# Antibody substitutions against 6-carboxy-5,6,7,8-tetrahydropterin synthase

A loop proline, met by aliphatic side chains from both antibody chains, distinguished this site on bacterial 6-carboxy-5,6,7,8-tetrahydropterin synthase. Beside it lay a helix bearing a tryptophan and charged residues. Every structure and every effect on binding described here was predicted by computation, not measured.

Target sequence: MYYVKKRLEISASHQLHLSYESKCENLHGHNWIITVYCRAKDLNRDGMVIDFSVIKNVIKEKFDHKNLNDILPFNPTAENMARWICEQIPRCYKVEVQESENNTACYEED

Starting antibody Fv: VH: QVQLVQSGAEVKKPGASVKVSCKAFGYTSIDKAMHWVRQAPGQGLEWVGWINPLKGRTNYAQKFQGRVTMTRDTSISTAYMELSRLRSDDTAVYYCARVIIGEGLTIIWGQGTMVTVSS VL: DIQMTQSPSSVSASVGDRVTIACRASESIGTVLNWYQQRPGKAPQLLIYAASKLQSGVPSRFSGSGSGTDFTLTINSLQPEDFATYYCQQIDIDSWTFGGGTKLEIK

The predicted pose of the binder on its target:
Amino acid sequence: MYYVKKRLEISASHQLHLSYESKCENLHGHNWIITVYCRAKDLNRDGMVIDFSVIKNVIKEKFDHKNLNDILPFNPTAENMARWICEQIPRCYKVEVQESENNTACYEED
Amino acid sequence: QVQLVQSGAEVKKPGASVKVSCKAFGYTSIDKAMHWVRQAPGQGLEWVGWINPLKGRTNYAQKFQGRVTMTRDTSISTAYMELSRLRSDDTAVYYCARVIIGEGLTIIWGQGTMVTVSS
Amino acid sequence: DIQMTQSPSSVSASVGDRVTIACRASESIGTVLNWYQQRPGKAPQLLIYAASKLQSGVPSRFSGSGSGTDFTLTINSLQPEDFATYYCQQIDIDSWTFGGGTKLEIK
Repeated sequence: MYYVKKRLEISASHQLHLSYESKCENLHGHNWIITVYCRAKDLNRDGMVIDFSVIKNVIKEKFDHKNLNDILPFNPTAENMARWICEQIPRCYKVEVQESENNTACYEED
Repeated sequence: QVQLVQSGAEVKKPGASVKVSCKAFGYTSIDKAMHWVRQAPGQGLEWVGWINPLKGRTNYAQKFQGRVTMTRDTSISTAYMELSRLRSDDTAVYYCARVIIGEGLTIIWGQGTMVTVSS
Repeated sequence: DIQMTQSPSSVSASVGDRVTIACRASESIGTVLNWYQQRPGKAPQLLIYAASKLQSGVPSRFSGSGSGTDFTLTINSLQPEDFATYYCQQIDIDSWTFGGGTKLEIK
């Protein structure tokens, strides 16, 4: 089994609505660190699990310098972002989304 | 511009299965899920489930779990919904719908497929 | 699952009237709520997304408001083409949930 990962940083804003009062209910921006993990038993014709530019294009083109509430149809929590990104990338099995230095959400396929 | 075109109307007997197709035109993005929604005559909209065309991953409403199967053929840009063990209360118009994410949110709908279940 | 409750189930109104339709979620959904118009025999058409944002081409007489659990669609100065059924919709990453609908009929 071959494994690759790619780490990206994007700048995006979001606003959450929670069951309780929170600063997250105001629009605010983060530098998000997104790490994408892909795997395959067999490499493609070019000897790769996946071209890293595919990962970069999915994430950067959709999210960088965006308000996530304007482009995602669901509440843009780090957990929801991690799962959504994992579902967009071929051969991806795990995504980590860090919204701050100490706060990371992870989605991993079974 | 994106357009969804569905297969024609179906008449089925109770206990049979139906497979409805939904073909996408003008769509080039791989990040668009295909949703299925039904509407019984004179009734509201009811979500059936969705499929991720890239991975074939599905999620079904609990009511339909075990009776619905969603598939796709990416070579012809077509999604399918098959509903088995049909009963009279499955009579409805079945819609496919797709979320498109760009400068904002867009949701496009197929024209609908009438499925009639009668003895 | 989140339950979406619309009220009223139907309303009769005249051209030029102001109409308000309510949608309530069983738990907080922030602003993740859409409104649709459906004419008889036609597929639903998106009017409003993210609670208050008008879809391109939708007349300014339509407006949406609310957050959390309580949402409102308002139609100012009804036109003949506005007589239709209106649905609210919640979108989660896993699923869609629709309200029961509100039929707007000409008086």

HC and LC mark the antibody's heavy and light chains, and residues without either label belong to the target. Numbering is sequential along each chain. In each round, a variant was made from the best design so far and ranked against it.

## Round 1: HC isoleucine 101 to leucine, LC valine 32 to asparagine

HC Ile101 lay against Ile71, Pro73 and Trp84, its backbone hydrogen-bonded to Lys62. LC Val32 touched Phe74 and Asn75. Predicted affinity held level, and the starting design stayed. Leucine kept only Trp84 and the hydrogen bond, asparagine kept only Phe74, and HC Arg57 lost its salt bridge to Glu109. The lost contacts apparently mattered little.

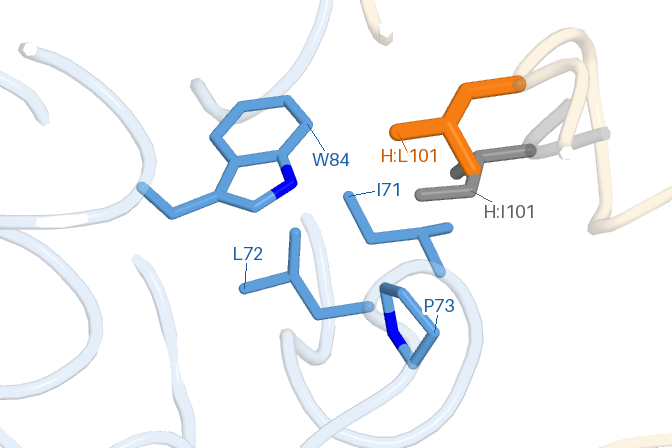
HC isoleucine 101 to leucine near Ile71, Pro73 and Trp84, with the old side chain gray, the new one orange and target residues blue. Dashes in these pictures mark polar contacts in a single prediction; the text goes by what most predictions agree on, which may be fewer bonds.

## Round 2: HC asparagine 52 to glutamine, HC lysine 55 to methionine

HC Asn52 hydrogen-bonded to the Glu87 backbone. HC Lys55 bonded to the backbones of Cys86 and Cys92 and formed a salt bridge with Glu109. Predicted affinity fell sharply, and the variant could not be placed reliably. Methionine cannot replace lysine's charged hydrogen-bond donor, and glutamine may have overreached, so either could have been responsible.

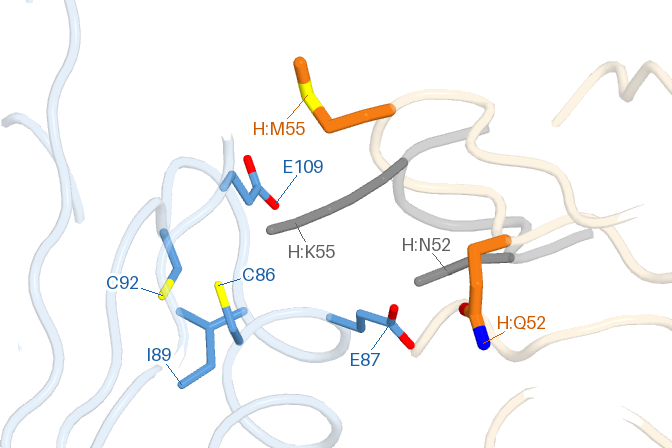
HC asparagine 52 to glutamine and lysine 55 to methionine, overlaid on the earlier pose near Cys86, Glu87, Cys92 and Glu109.

## Round 3: HC lysine 55 to alanine, LC aspartate 94 to asparagine

HC Lys55 held Glu109 and the cysteine backbones, while LC Asp94 paired with Arg83. A large fall in predicted affinity followed, with no dependable binding geometry. Removing complementary charges was the likely cause, although neither substitution was tested alone.

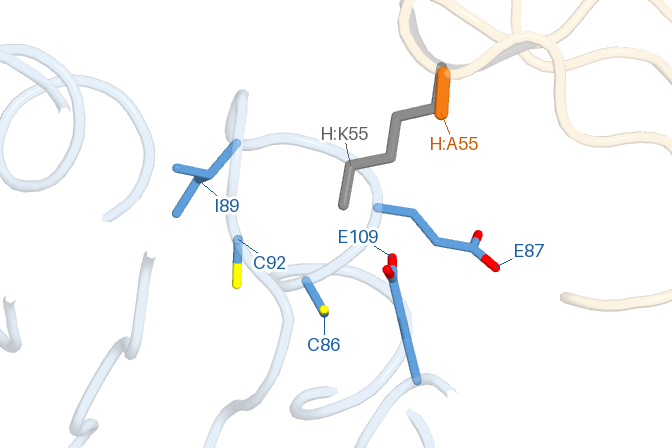
HC lysine 55 to alanine, overlaid on the earlier pose near Cys86, Cys92 and Glu109.

## Round 4: HC isoleucine 101 to leucine

This time the isoleucine against Ile71, Pro73 and Trp84 was replaced alone. Predicted affinity scarcely moved. Leucine retained Pro73 and Trp84 but lost Ile71 and the backbone bond to Lys62, suggesting that either aliphatic shape sufficed.

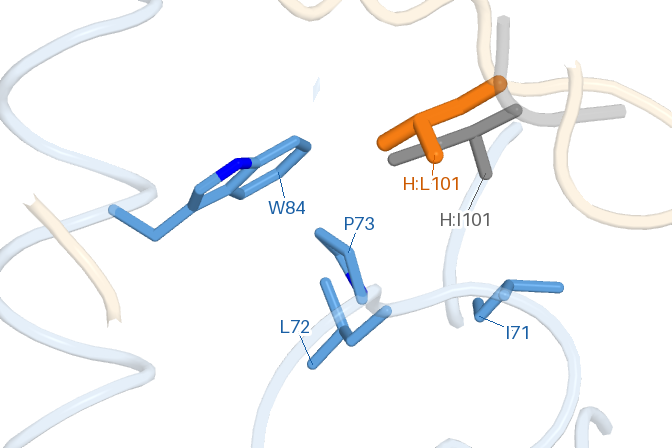
HC isoleucine 101 to leucine beside Ile71, Leu72, Pro73 and Trp84.

## Round 5: HC arginine 57 to alanine

HC Arg57 formed salt bridges with Glu87 and Glu109. The substitution left predicted affinity about the same. Alanine made no lasting contact, and HC Leu54 lost touch with Gln88. These bridges perhaps barely repaid the cost of stripping water from their charges.

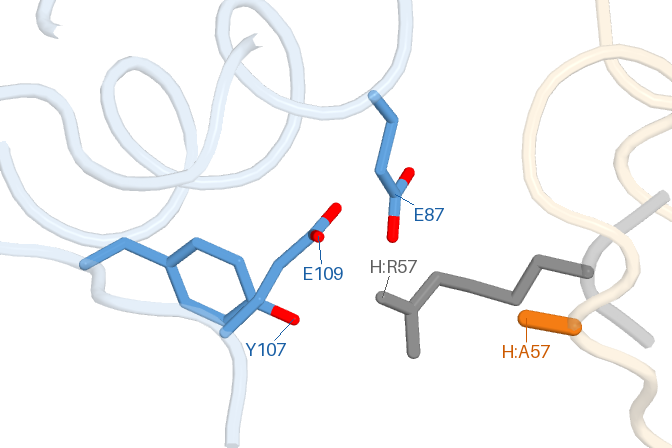
HC arginine 57 to alanine near Glu87, Tyr107 and Glu109.

## Round 6: HC leucine 105 to valine

HC Leu105 rested on Pro73. There was no clear change in predicted affinity. Valine reached both Ile71 and Pro73, so the smaller side chain probably supplied comparable nonpolar cover.

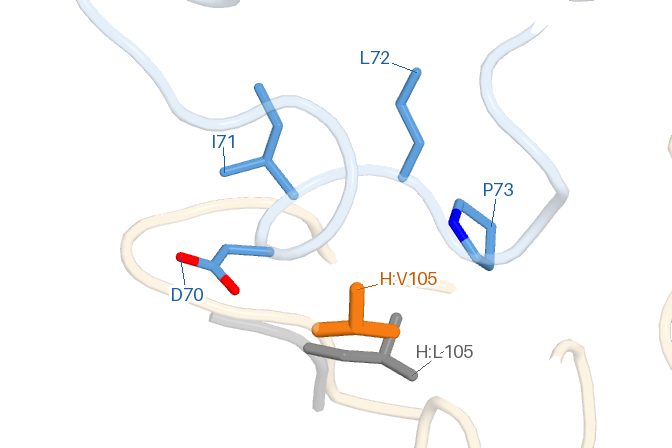
HC leucine 105 to valine beside Asp70, Ile71, Leu72 and Pro73.

## Round 7: HC isoleucine 101 to leucine, HC glycine 104 to glutamate

HC Ile101 spanned Ile71, Pro73 and Trp84, whereas HC Gly104 only grazed Asp70. Predicted affinity was again steady. Leucine kept just Trp84, and glutamate hardly met Asp70, which may have limited repulsion between the acids.

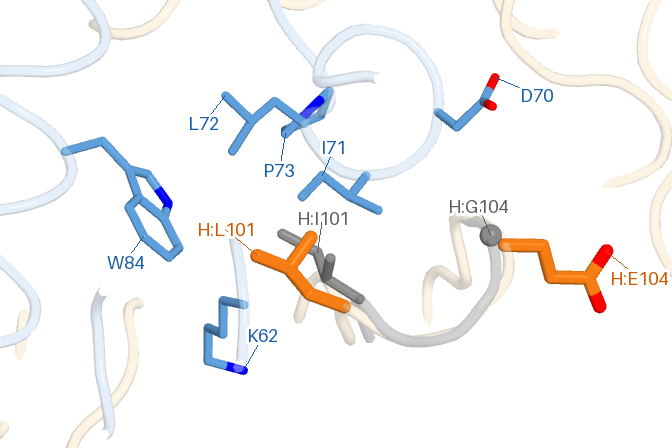
HC isoleucine 101 to leucine and glycine 104 to glutamate near Lys62, Asp70, Pro73 and Trp84.

## Round 8: LC isoleucine 93 to proline

LC Ile93 nestled among Phe74, Asn80, Arg83 and Trp84. Predicted affinity fell, and the starting design remained the best so far. The variant's placement was uncertain, but proline may have filled this space poorly or distorted the antibody loop.

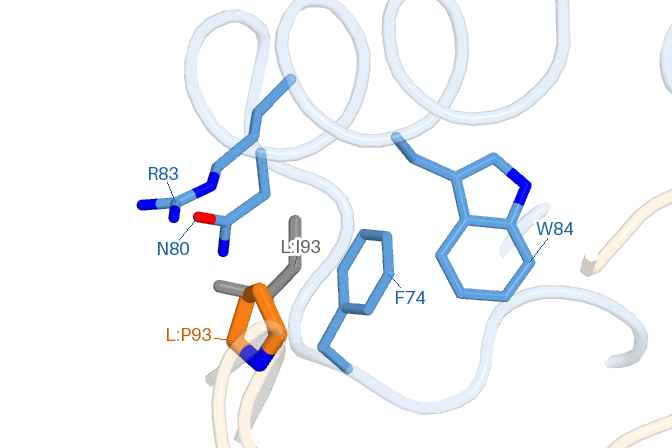
LC isoleucine 93 to proline with Phe74, Asn80, Arg83 and Trp84.

## Round 9: HC alanine 33 to tyrosine, LC alanine 50 to proline

Neither alanine touched the target consistently. Predicted affinity rose greatly, and both substitutions were carried forward. Tyrosine lay against Glu87 and proline against Asp70. Elsewhere, HC Lys32 gained a backbone hydrogen bond to Gln88, HC Asn52 gained a bond to Glu87, and HC Leu105 reached Ile71. Filling vacant space plausibly settled the interface, though the credit could not be divided.

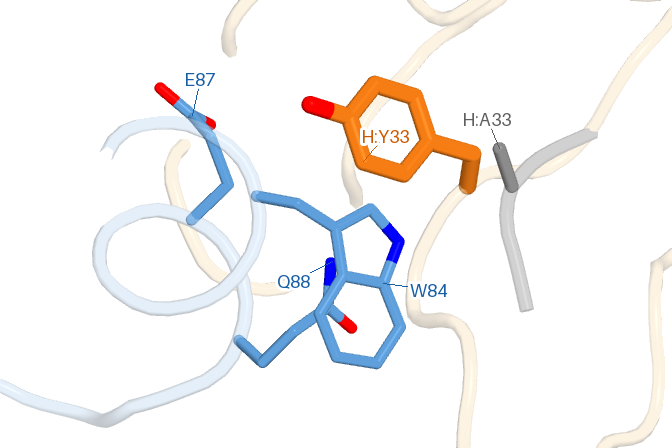
HC alanine 33 to tyrosine near Trp84, Glu87 and Gln88.

## Round 10: HC leucine 105 to isoleucine, LC tyrosine 49 to leucine

HC Leu105 now covered Ile71, Leu72 and Pro73, and the framework residue LC Tyr49 hydrogen-bonded to the Leu72 backbone. With this pair, predicted affinity fell. Isoleucine added Asp70, but LC Leu49 made no stable contact. LC Pro50 left Asp70 and HC Asp31 left Trp84, while the LC gained contacts with His17 and Ser19. Losing tyrosine's hydrogen bond was a plausible cause, but was not isolated.

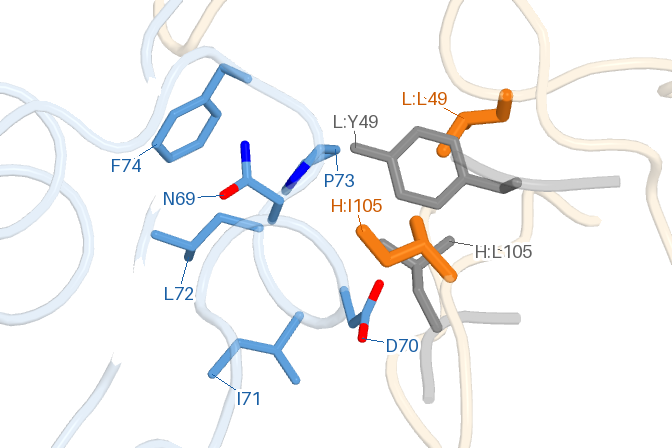
HC leucine 105 to isoleucine and LC tyrosine 49 to leucine along Asn69 through Phe74.

## Round 11: HC isoleucine 30 to tryptophan

HC Ile30 only brushed Lys62 and Gln88. Predicted affinity fell steeply. Tryptophan pressed against Val58 and Lys62, and HC Tyr33 and HC Ile101 gained hydrogen bonds. However, HC Asn52 lost a bond to Glu87, and HC Leu105 lost Ile71 and Leu72. The bulky ring may have shifted the antibody away from better contacts.

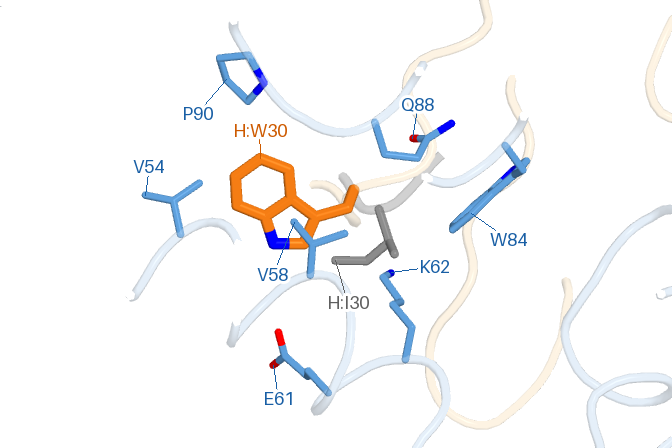
HC isoleucine 30 to tryptophan near Val58, Lys62, Trp84 and Gln88.

## Round 12: HC isoleucine 30 to phenylalanine, HC glycine 102 to valine

HC Ile30 skimmed Lys62 and Gln88, as HC Gly102 did Lys66 and Ile71. The result was a fall in predicted affinity. Neither new residue engaged the target firmly. HC Asp31 and HC Ile101 lost Trp84, and LC Val32 lost Asn75, although the LC reached His17 and Ser19. Aromatic bulk or the loss of glycine's flexibility could have disturbed the fit.

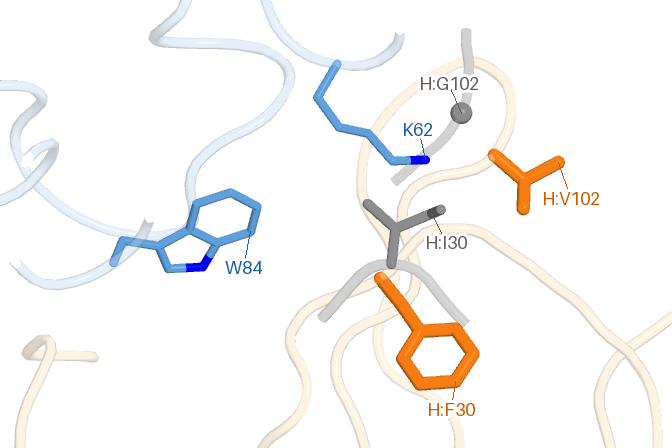
HC isoleucine 30 to phenylalanine and glycine 102 to valine with Lys62 and Trp84.

## Round 13: LC isoleucine 93 to leucine

LC Ile93 still contacted Phe74, Asn80, Arg83 and Trp84. Predicted affinity rose, and leucine joined the best design so far. Its partners were unchanged, so contacts alone did not explain the gain. Branching farther from the backbone may have suited the space better.

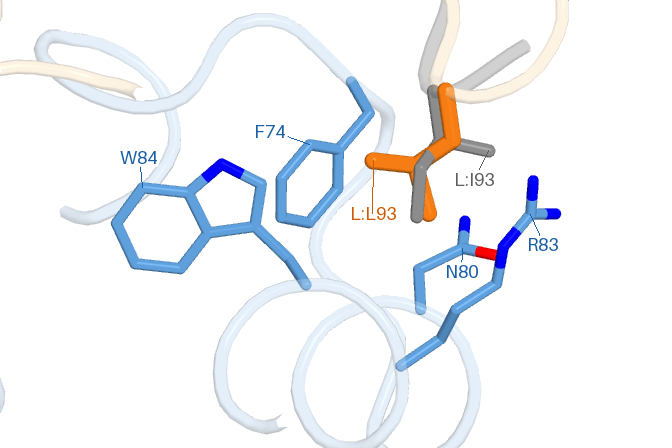
LC isoleucine 93 to leucine among Phe74, Asn80, Arg83 and Trp84.

## Round 14: HC proline 53 to valine

HC Pro53 had no regular partner on the target. The substitution brought a rise in predicted affinity and was kept. Valine had no partner either, although LC Lys53 gained packing against Asp70. The effect was presumably indirect, perhaps through relaxing the loop carrying HC Asn52 and HC Lys55.

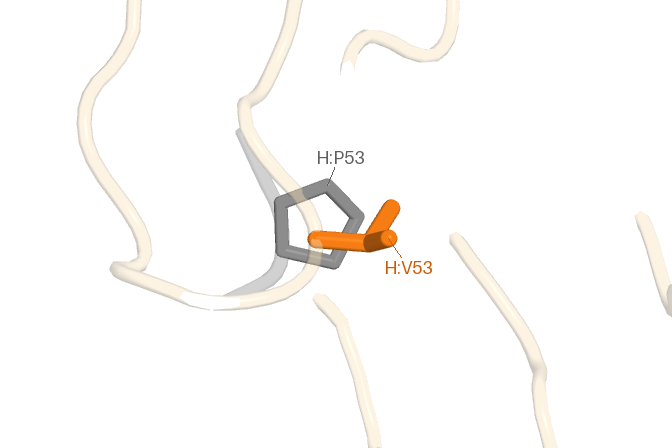
HC proline 53 to valine, with no target residue near enough to show.

## Round 15: LC lysine 53 to valine

LC Lys53 lay against Asp70 and formed a salt bridge with it. Predicted affinity was essentially unchanged, and lysine stayed. Valine lost both interactions, suggesting that this charge pair contributed little.

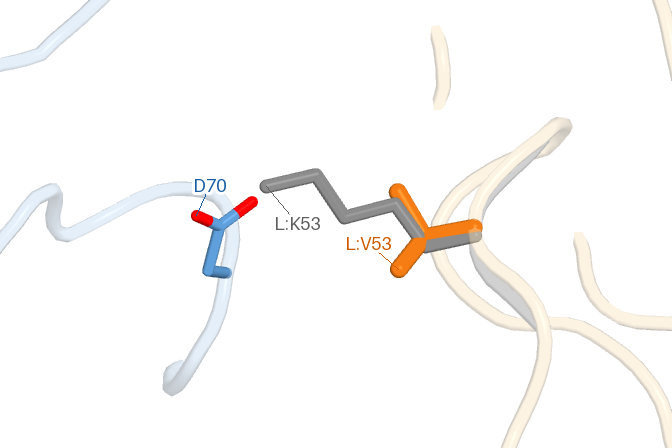
LC lysine 53 to valine near Asp70.

## Round 16: LC valine 32 to asparagine, LC leucine 93 to phenylalanine

LC Val32 touched Phe74 and Asn75, while LC Leu93 met Phe74, Asn80, Arg83 and Trp84. Predicted affinity fell a long way. Asparagine lost Asn75, and phenylalanine kept leucine's partners. Because asparagine had been tolerated in round 1, crowding by the ring seemed the likelier cause, though this remained unproven.

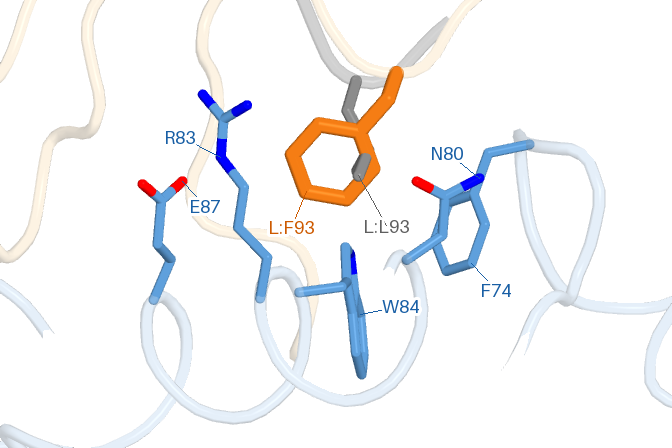
LC leucine 93 to phenylalanine with Phe74, Asn80, Arg83, Trp84 and Glu87.

## Round 17: HC valine 99 to leucine

HC Val99 sat against Pro73. Predicted affinity held steady, and valine was retained. Leucine also met Pro73, while HC Leu105 lost Leu72. Either side chain appeared adequate for covering the proline ring.

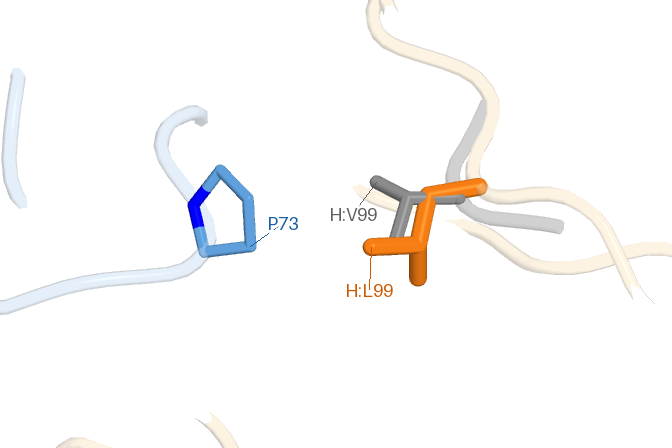
HC valine 99 to leucine beside Pro73.

## The best design overall

The top-ranked variant combined HC alanine 33 to tyrosine, HC proline 53 to valine, LC alanine 50 to proline and LC isoleucine 93 to leucine. Its predicted affinity was far above that of the start, and its interface was modelled with confidence.

Final sequence: VH: QVQLVQSGAEVKKPGASVKVSCKAFGYTSIDKYMHWVRQAPGQGLEWVGWINVLKGRTNYAQKFQGRVTMTRDTSISTAYMELSRLRSDDTAVYYCARVIIGEGLTIIWGQGTMVTVSS VL: DIQMTQSPSSVSASVGDRVTIACRASESIGTVLNWYQQRPGKAPQLLIYPASKLQSGVPSRFSGSGSGTDFTLTINSLQPEDFATYYCQQIDLDSWTFGGGTKLEIK

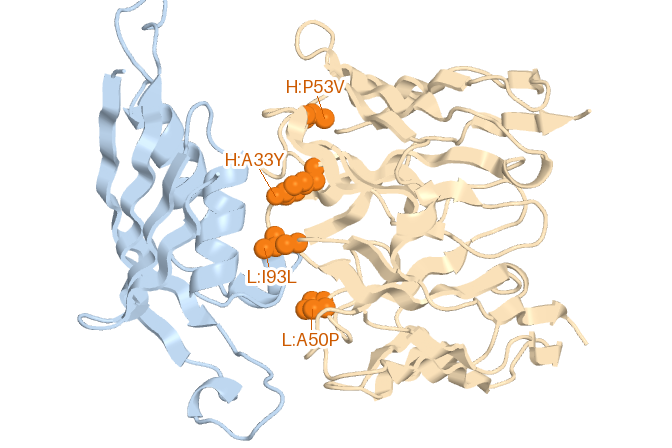
The final complex, with the target pale blue, the antibody pale orange and side chains that differ from the start as orange spheres.

## What the predictions favored

The predictions favored aliphatic cover over Pro73, Phe74 and Trp84. HC positions 99, 101 and 105 tolerated conservative substitutions. LC position 93 was more selective, preferring leucine to isoleucine and isoleucine to proline. HC Tyr33 and LC Pro50 helped as a pair, resting against Glu87 and Asp70, and valine outdid proline at HC position 53 without steady contact.

The favored designs also kept hydrogen-bond donors facing the target backbone (HC Asn52, HC Lys55 and LC Tyr49) and an acid, LC Asp94, opposite Arg83. Evidence for these came only from paired substitutions. The salt bridges of HC Arg57 and LC Lys53 were individually dispensable.

The predictions argued against disrupting the backbone-binding donors, placing proline at LC position 93 or placing tryptophan at HC position 30. Less certainly, they disfavored phenylalanine at either position and valine in place of HC Gly102.